Designing a minibinder against acyl-homoserine-lactone synthase

The target is acyl-homoserine-lactone synthase from Enterobacteriaceae.

Target sequence: MCSAIEFFISNHNDLHPGLARELYALRKKTFHERLEWKVECEDNQERDQFDNANTTYLMGMSEGQLFCGARFIDAKHPTMTDEIFYQYFNNISLPKNIPCCEITRLFLDKARRRRGKFTHSPRQ

Starting binder sequence: QPPYVSLAPSAPLKEILSSGKPVKIKLKKSEDGKTATLELKSDKSTVEFVFPAEAVDADADFEVEVVQ

In silico complex, binder last:
Amino acid sequence: MCSAIEFFISNHNDLHPGLARELYALRKKTFHERLEWKVECEDNQERDQFDNANTTYLMGMSEGQLFCGARFIDAKHPTMTDEIFYQYFNNISLPKNIPCCEITRLFLDKARRRRGKFTHSPRQ
Amino acid sequence: QPPYVSLAPSAPLKEILSSGKPVKIKLKKSEDGKTATLELKSDKSTVEFVFPAEAVDADADFEVEVVQ
């Protein structure tokens, strides 16, 4: 049985530039174009201040084509919860003495998974 | 409103992502269709994250090695 699905983890500074552009472009497709979230986009990429040296990415690939992803930041660093969403919850803050990780930008693009599976099958 | 961010303890998450063994990665939409749960599971640890379902086009269930 040949599995075409692979998952990779990489911190921001070690992420290959070509893969980074693909990830940020797919985030733009998902969060800006499809979901119409108010997010910052430049050069066909959705990125914000939380894409930095403290950021780690989990990425799902189908036949070498990115189809899902998520973003992780250890909560000892600045997070979206503390910097952006505190207004919504007023008194909610991350527990300071419990090492926690924030996950954001979770997406799965079904069409890219199917296209990678059909279009990248190796020939014998 | 659906959550835009989710939190989990760092230590079990790090153990899962660096285990070197197959990790179960499961995405499942809630019955009301508003949220999705991401479950990451190793032989030792499980973490769950809750997200808006709209960013997840389909349920998924993978068992894969996570490569660094």
């Amino acid at each position: 049985m040949c599995s075409a699905i692979e998952f990779f983890i990489s911190n921001h500074n070690d992420l290959h530039p070509g893969l980074a552009r693909e990830l940020y472009a797919l985030r733009k497709k998902t969060f800006h174009e499809r979901l119409e979230w108010k997010v910052e986009c430049e050069d066909n990429q959705e990125r914000d201040q939380f894409d930095n040296a403290n950021t780690t990415y989990l990425m799902g690939m189908s036949e070498g084509q990115l189809f899902c992803g998520a973003r992780f930041i250890d909560a000892k660093h600045p997070t979206m919860t503390d910097e952006i969403f505190y207004q919504y919850f007023n008194n909610i803050s991350l527990p300071k003495n419990i090492p926690c990780c924030e996950i954001t930008r979770l997406f799965l693009d079904k069409a890219r998974r199917r296209r990678g599976k059909f279009t990248h099958s190796p020939r014998q | 409103q659906p959550p835009y961010v989710s939190l989990a303890p760092s230590a079990p998450l790090k153990e899962i992502l660096s285990s070197g063994k197959p990790v179960k990665i499961k995405l499942k939409k809630s019955e009301d269709g508003k949220t999705a749960t991401l479950e990451l599971k190793s032989d030792k640890s499980t973490v769950e994250f809750v997200f808006p379902a709209e960013a997840v086009d389909a349920d998924a269930d993978f068992e894969v090695e996570v490569v660094q």

None of these binders has been made or assayed, so every structure and every effect on binding is a computed prediction.

The first mutant, Val5Arg, is predicted to be helpful and becomes the running best. In a binder loop, valine rests against the target's Met80, Phe85, Glu102 and Thr104. Arginine keeps only Glu102, but forms a salt bridge with it. Pairing that acid appears to be worth more than the lost contacts, which include a salt bridge from binder Lys14 to target Asp74.

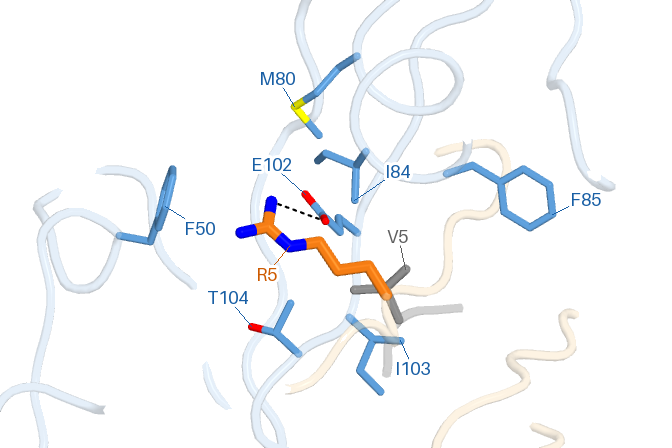
Val5Arg near target Met80, Phe85, Glu102 and Thr104, with the old side chain gray, the new one orange and target residues blue. Dashes in these pictures mark polar contacts in a single prediction; a bond that most other predictions lack is treated as absent in the text.

Ala55Asp is predicted to be very harmful. This loop alanine sits against the target's Phe31 and Phe107 and makes a backbone hydrogen bond with its Leu108. Aspartate holds none of these, and the binder shifts. A charge is probably too costly to bury among aromatic rings.

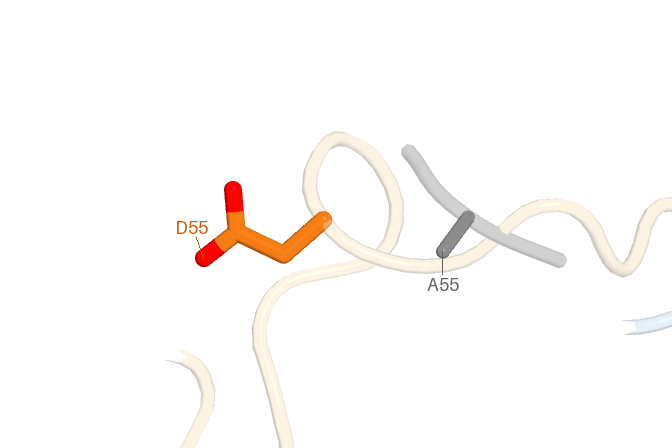
Ala55Asp, with the old binder laid onto the new pose and no target residue close enough to draw.

At the binder's N terminus, Gln1Tyr is also predicted to be very harmful. Glutamine only grazes the target's Trp37 and Lys38, yet with tyrosine the binder cannot be placed reliably. Such faint contacts do not explain so large an effect.

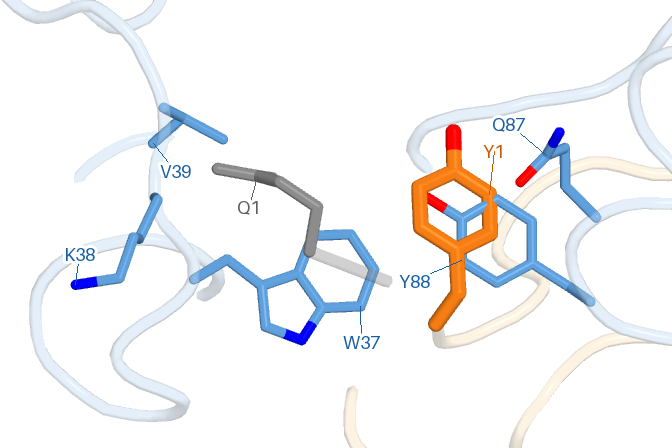
Gln1Tyr laid onto the earlier pose, near target Trp37, Lys38 and Tyr88.

Together, Ile25Val, Ala55Gln and Glu65Val are predicted to be strongly harmful. Binder strand position 25 still meets target Phe7, and loop position 65 still just brushes it. Gln55 keeps target Phe31, reaches Trp37 and hydrogen bonds to Arg34 and Leu106, but gives up Phe107 and the backbone bond to Leu108. That rearrangement is a plausible cause, although the changes are not separated here.

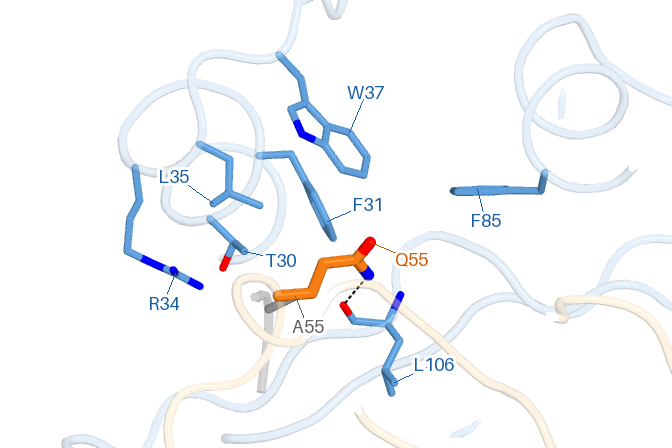
Ala55Gln among target Phe31, Arg34, Trp37 and Leu106.

Pro2Met is predicted to be very harmful. The loop proline lies against target Trp37, whereas methionine only skims Trp37 and Phe89. The binder moves, and its Leu38, Ala58 and Phe62 lose the target's Leu106, Lys110 and Ile5, respectively. Proline's rigidity may help position this end of the chain.

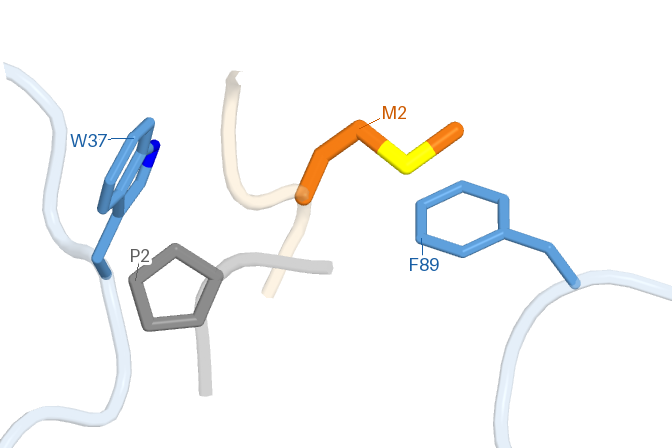
Pro2Met beside target Trp37 and Phe89.

Enlarging a binder strand residue, Phe62Trp is predicted to be highly harmful. Phenylalanine nestles among the target's Ile5, Phe7 and Phe67. Tryptophan keeps only Phe7 of these and adds Leu108, while the pose shifts and binder Ala55 leaves target Phe31 and Phe107. The double ring seems too broad for the site.

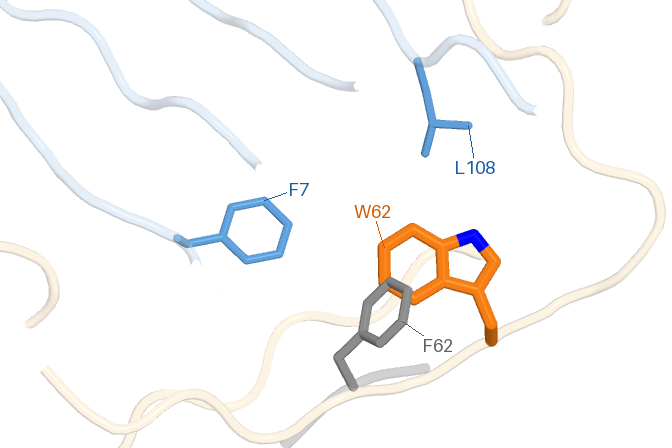
Phe62Trp near target Phe7 and Leu108, with the old binder laid onto the new pose.

Leu7Ile, though chemically conservative, is predicted to be very harmful. This residue lies in the binder strand that pairs with the target's backbone at Cys101 and Ile103. Leucine leans on target Glu102, while isoleucine touches Leu94 and Cys100 instead. Branching next to the backbone may fit less well here.

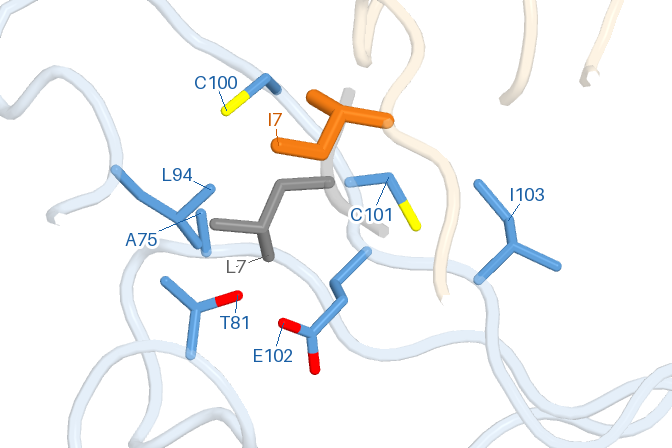
Leu7Ile among target Leu94, Cys100 and Glu102.

On its own, Glu65Val is predicted to be helpful, and it joins Arg5 in the running best. Both side chains make only glancing contact with target Phe7, so the contacts do not explain the gain. Valine may favor the extended backbone that lets nearby binder Val67 bond to target Phe7 and Ile9. The result also points to the other two changes as the trouble in the earlier triple mutant.

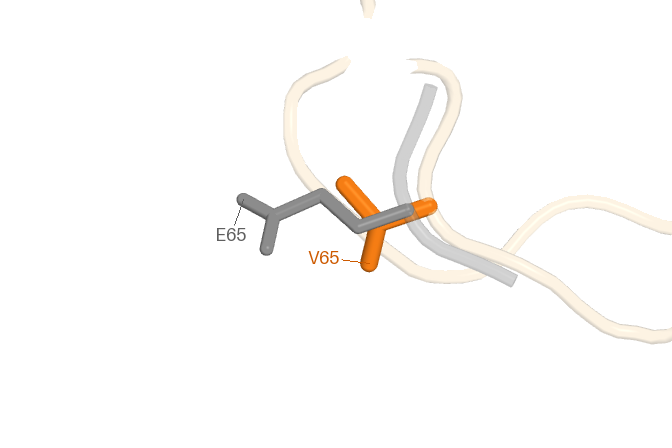
Glu65Val, with no target residue close enough to draw.

In the binder's helix, Leu13Met is predicted to be very harmful. Both residues meet the target's Phe72 and Cys101. Elsewhere, binder Ser10 loses its hydrogen bond to target Cys101, and binder Asp57 its salt bridge to target Arg34. The more flexible methionine may seat the helix differently, though its own contacts show no cause.

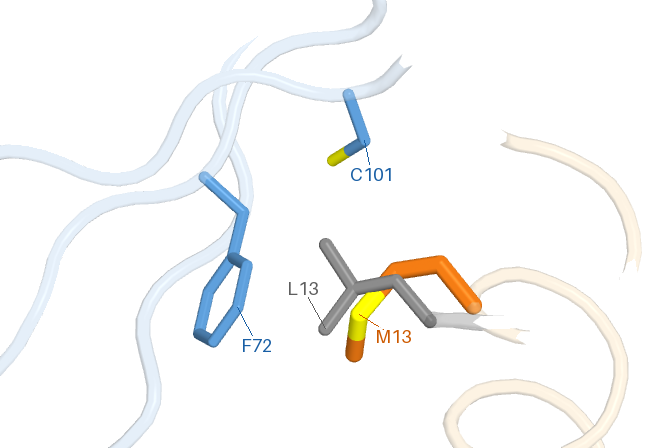
Leu13Met against target Phe72 and Cys101.

Phe62Ile is predicted to be strongly harmful. Isoleucine keeps the target's Phe7 and Phe67 but trades Ile5 for Leu108. Hydrophobicity alone is apparently not enough, and a flat ring may span this patch better.

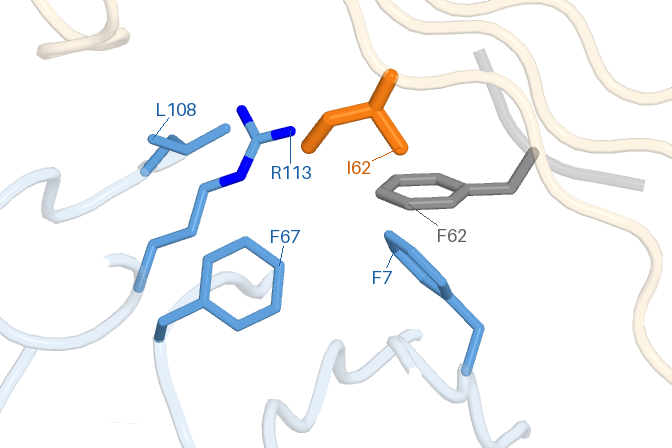
Phe62Ile near target Phe7, Phe67 and Leu108, with the old binder laid onto the new pose.

The loop change Val56Ser is predicted to be very harmful. Valine lightly touches the target's Arg34, Leu106 and Leu108, while serine finds no lasting partner. Neighboring binder Ala55 also loses target Phe31 and Phe107, which suggests that valine helps hold the loop in shape.

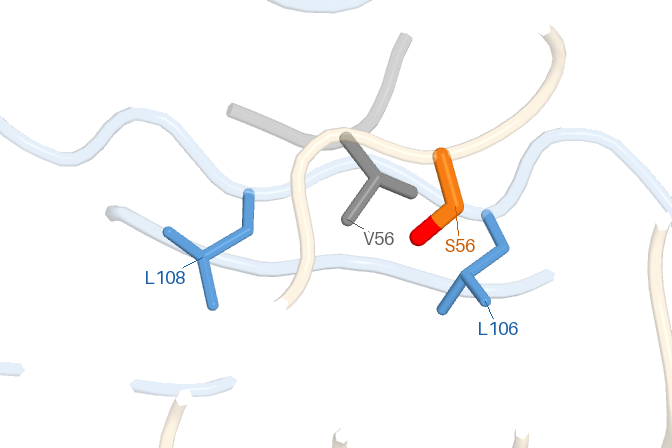
Val56Ser beside target Leu106 and Leu108.

In the same loop, Glu54Gln is predicted to be harmless, with no gain to carry forward. Either residue lies against target Leu35 and hydrogen bonds to Arg34 through its own backbone. Neither interaction needs a charge, which probably explains the tolerance.

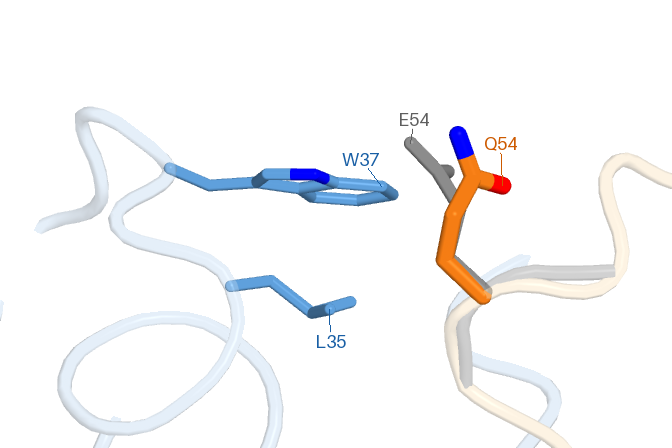
Glu54Gln beside target Leu35 and Trp37.

Asp57Asn is likewise predicted to be harmless, and the running best keeps aspartate. This loop residue forms a salt bridge with target Arg34 but sits near the like-charged Asp109. Asparagine gives up the bridge, hydrogen bonds to Asp109 and retains the backbone bond to target Leu108. Lost attraction and relieved repulsion seem to cancel.

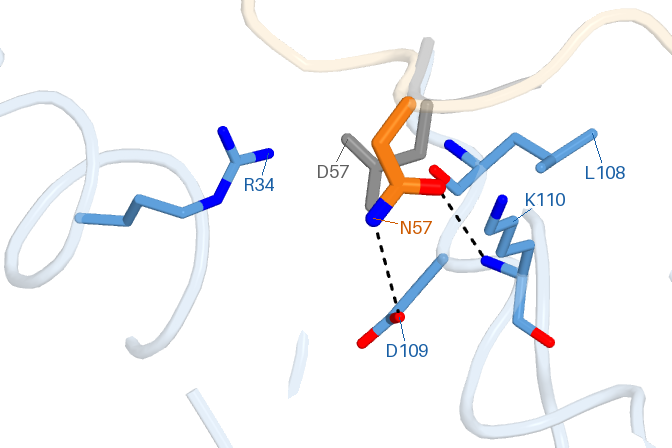
Asp57Asn among target Arg34, Leu108, Asp109 and Lys110.

The combination of Leu13Tyr, Ala55Gln and Phe62Ile is predicted to be harmful. Binder Tyr13 retains target Phe72 and Cys101. Gln55 again loses target Phe107 and the Leu108 backbone bond, and Ile62 keeps target Ile5 and Phe7 but misses Phe67. The penalty is smaller than for Phe62Ile alone, so the effects do not simply add, and tyrosine's share is unknown.

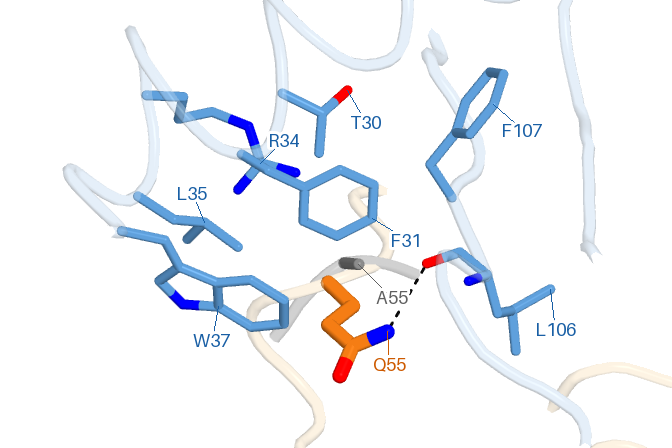
Ala55Gln among target Phe31, Arg34, Trp37, Leu106 and Phe107.

A mutant carrying Ser10Val, Glu54Asp and Val65Glu is predicted to be severely harmful. No trustworthy binding arrangement emerges, so there are no new contacts to inspect. In the binder's helix, Ser10 hydrogen bonds to the target's backbone from Pro99 to Cys101, which a valine side chain cannot do. The mutant also shortens the residue against target Leu35 and undoes the helpful Val65, so blame cannot be assigned.

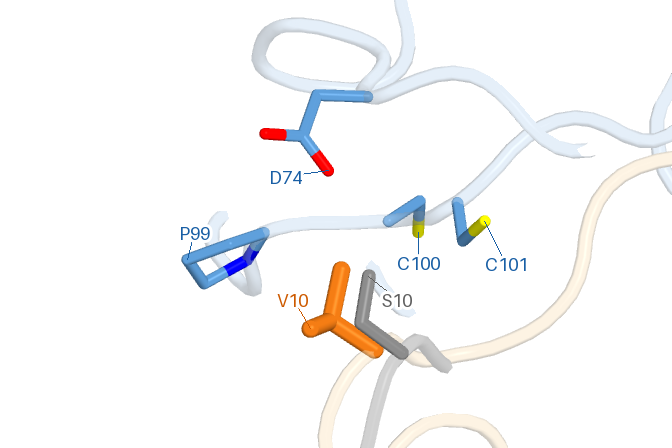
Ser10Val near target Asp74, Pro99, Cys100 and Cys101.

Ser10Glu, Phe49Gln and Ala55Pro together are predicted to be helpful, and all three enter the running best. Pro55 preserves alanine's contacts with target Phe31, Phe107 and Leu108, adds Leu35 and Trp37, and gains a backbone hydrogen bond to Arg34. A compact, nonpolar ring plausibly fills this hollow while stiffening the loop.

Binder Glu10 keeps the backbone bond to target Pro99, but loses serine's side-chain bonds and approaches the like-charged Asp74. On a binder strand, Gln49 gives up phenylalanine's close contact with target Phe72 and Ile103. The salt bridge from binder Arg5 to target Glu102, which had lapsed in the previous running best, returns. Proline is an appealing explanation for the gain, but no mutant isolates it.

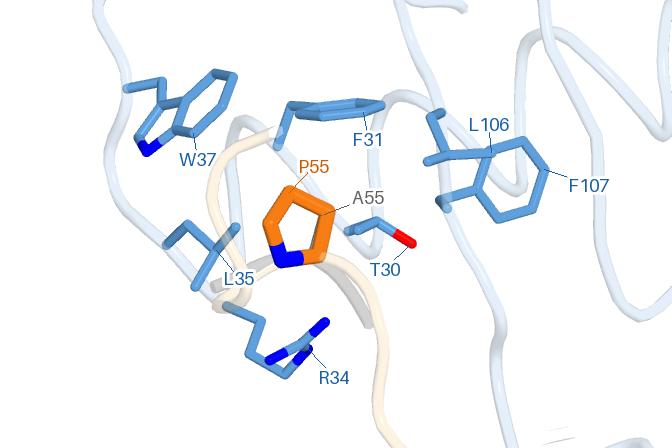
Ala55Pro among target Phe31, Arg34, Leu35, Trp37 and Phe107.

In this new background, Phe62Ile is again predicted to be very harmful. Isoleucine now reaches only target Phe7, losing both Ile5 and Phe67. The fit seems to depend on side-chain shape in either background.

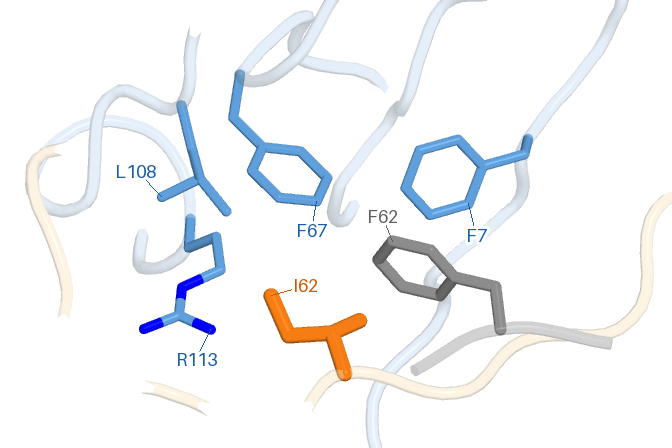
Phe62Ile near target Phe7, Phe67 and Arg113, with the old binder laid onto the new pose.

Phe62Tyr is predicted to be harmless, and the running best stays as it is. Tyrosine preserves contact with the target's Ile5, Phe7 and Phe67, and adds a hydrogen bond to Arg113 that brings no clear benefit. Its single aromatic ring is probably what lets it stand in for phenylalanine.

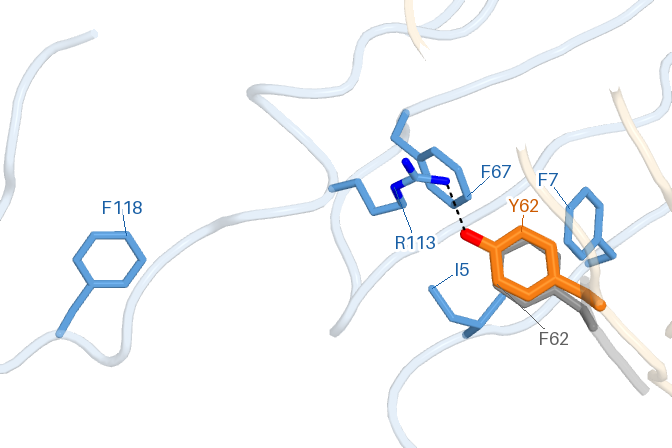
Phe62Tyr among target Ile5, Phe7, Phe67 and Arg113.

The best design overall carries Val5Arg, Ser10Glu, Phe49Gln, Ala55Pro and Glu65Val. It is predicted to bind far better than the starting binder, with a confidently modelled interface.

Its sequence is: QPPYRSLAPEAPLKEILSSGKPVKIKLKKSEDGKTATLELKSDKSTVEQVFPAEPVDADADFEVVVVQ

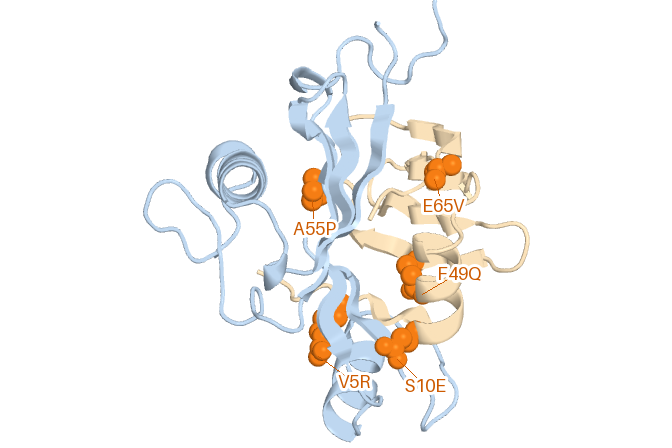
The final complex, with the target pale blue, the binder pale orange and the side chains that differ from the start as orange spheres.

For this target, the predictions favor a binder that combines backbone pairing with closely fitted nonpolar side chains. Binder residues 6, 8 and 10 bond to the target's backbone at Ile103, Cys101 and Pro99, residues 55 and 57 at Leu108, and residue 67 at Phe7 and Ile9. Binder position 55 suits a compact nonpolar residue, alanine or proline, against target Phe31 and Phe107. Position 62 needs a single aromatic ring, phenylalanine or tyrosine, across target Ile5, Phe7 and Phe67. Arginine is favored at binder position 5, facing target Glu102, as are proline at 2, leucine at 7 and 13, and valine at 56 and 65. Positions 54 and 57 each accept an acid or its amide.

The predictions argue against aspartate, and probably glutamine, at binder position 55, tryptophan or isoleucine at 62, serine at 56 and tyrosine at 1. They also discourage methionine at 2 or 13 and isoleucine at 7, where keeping the side chain nonpolar does not preserve the predicted binding.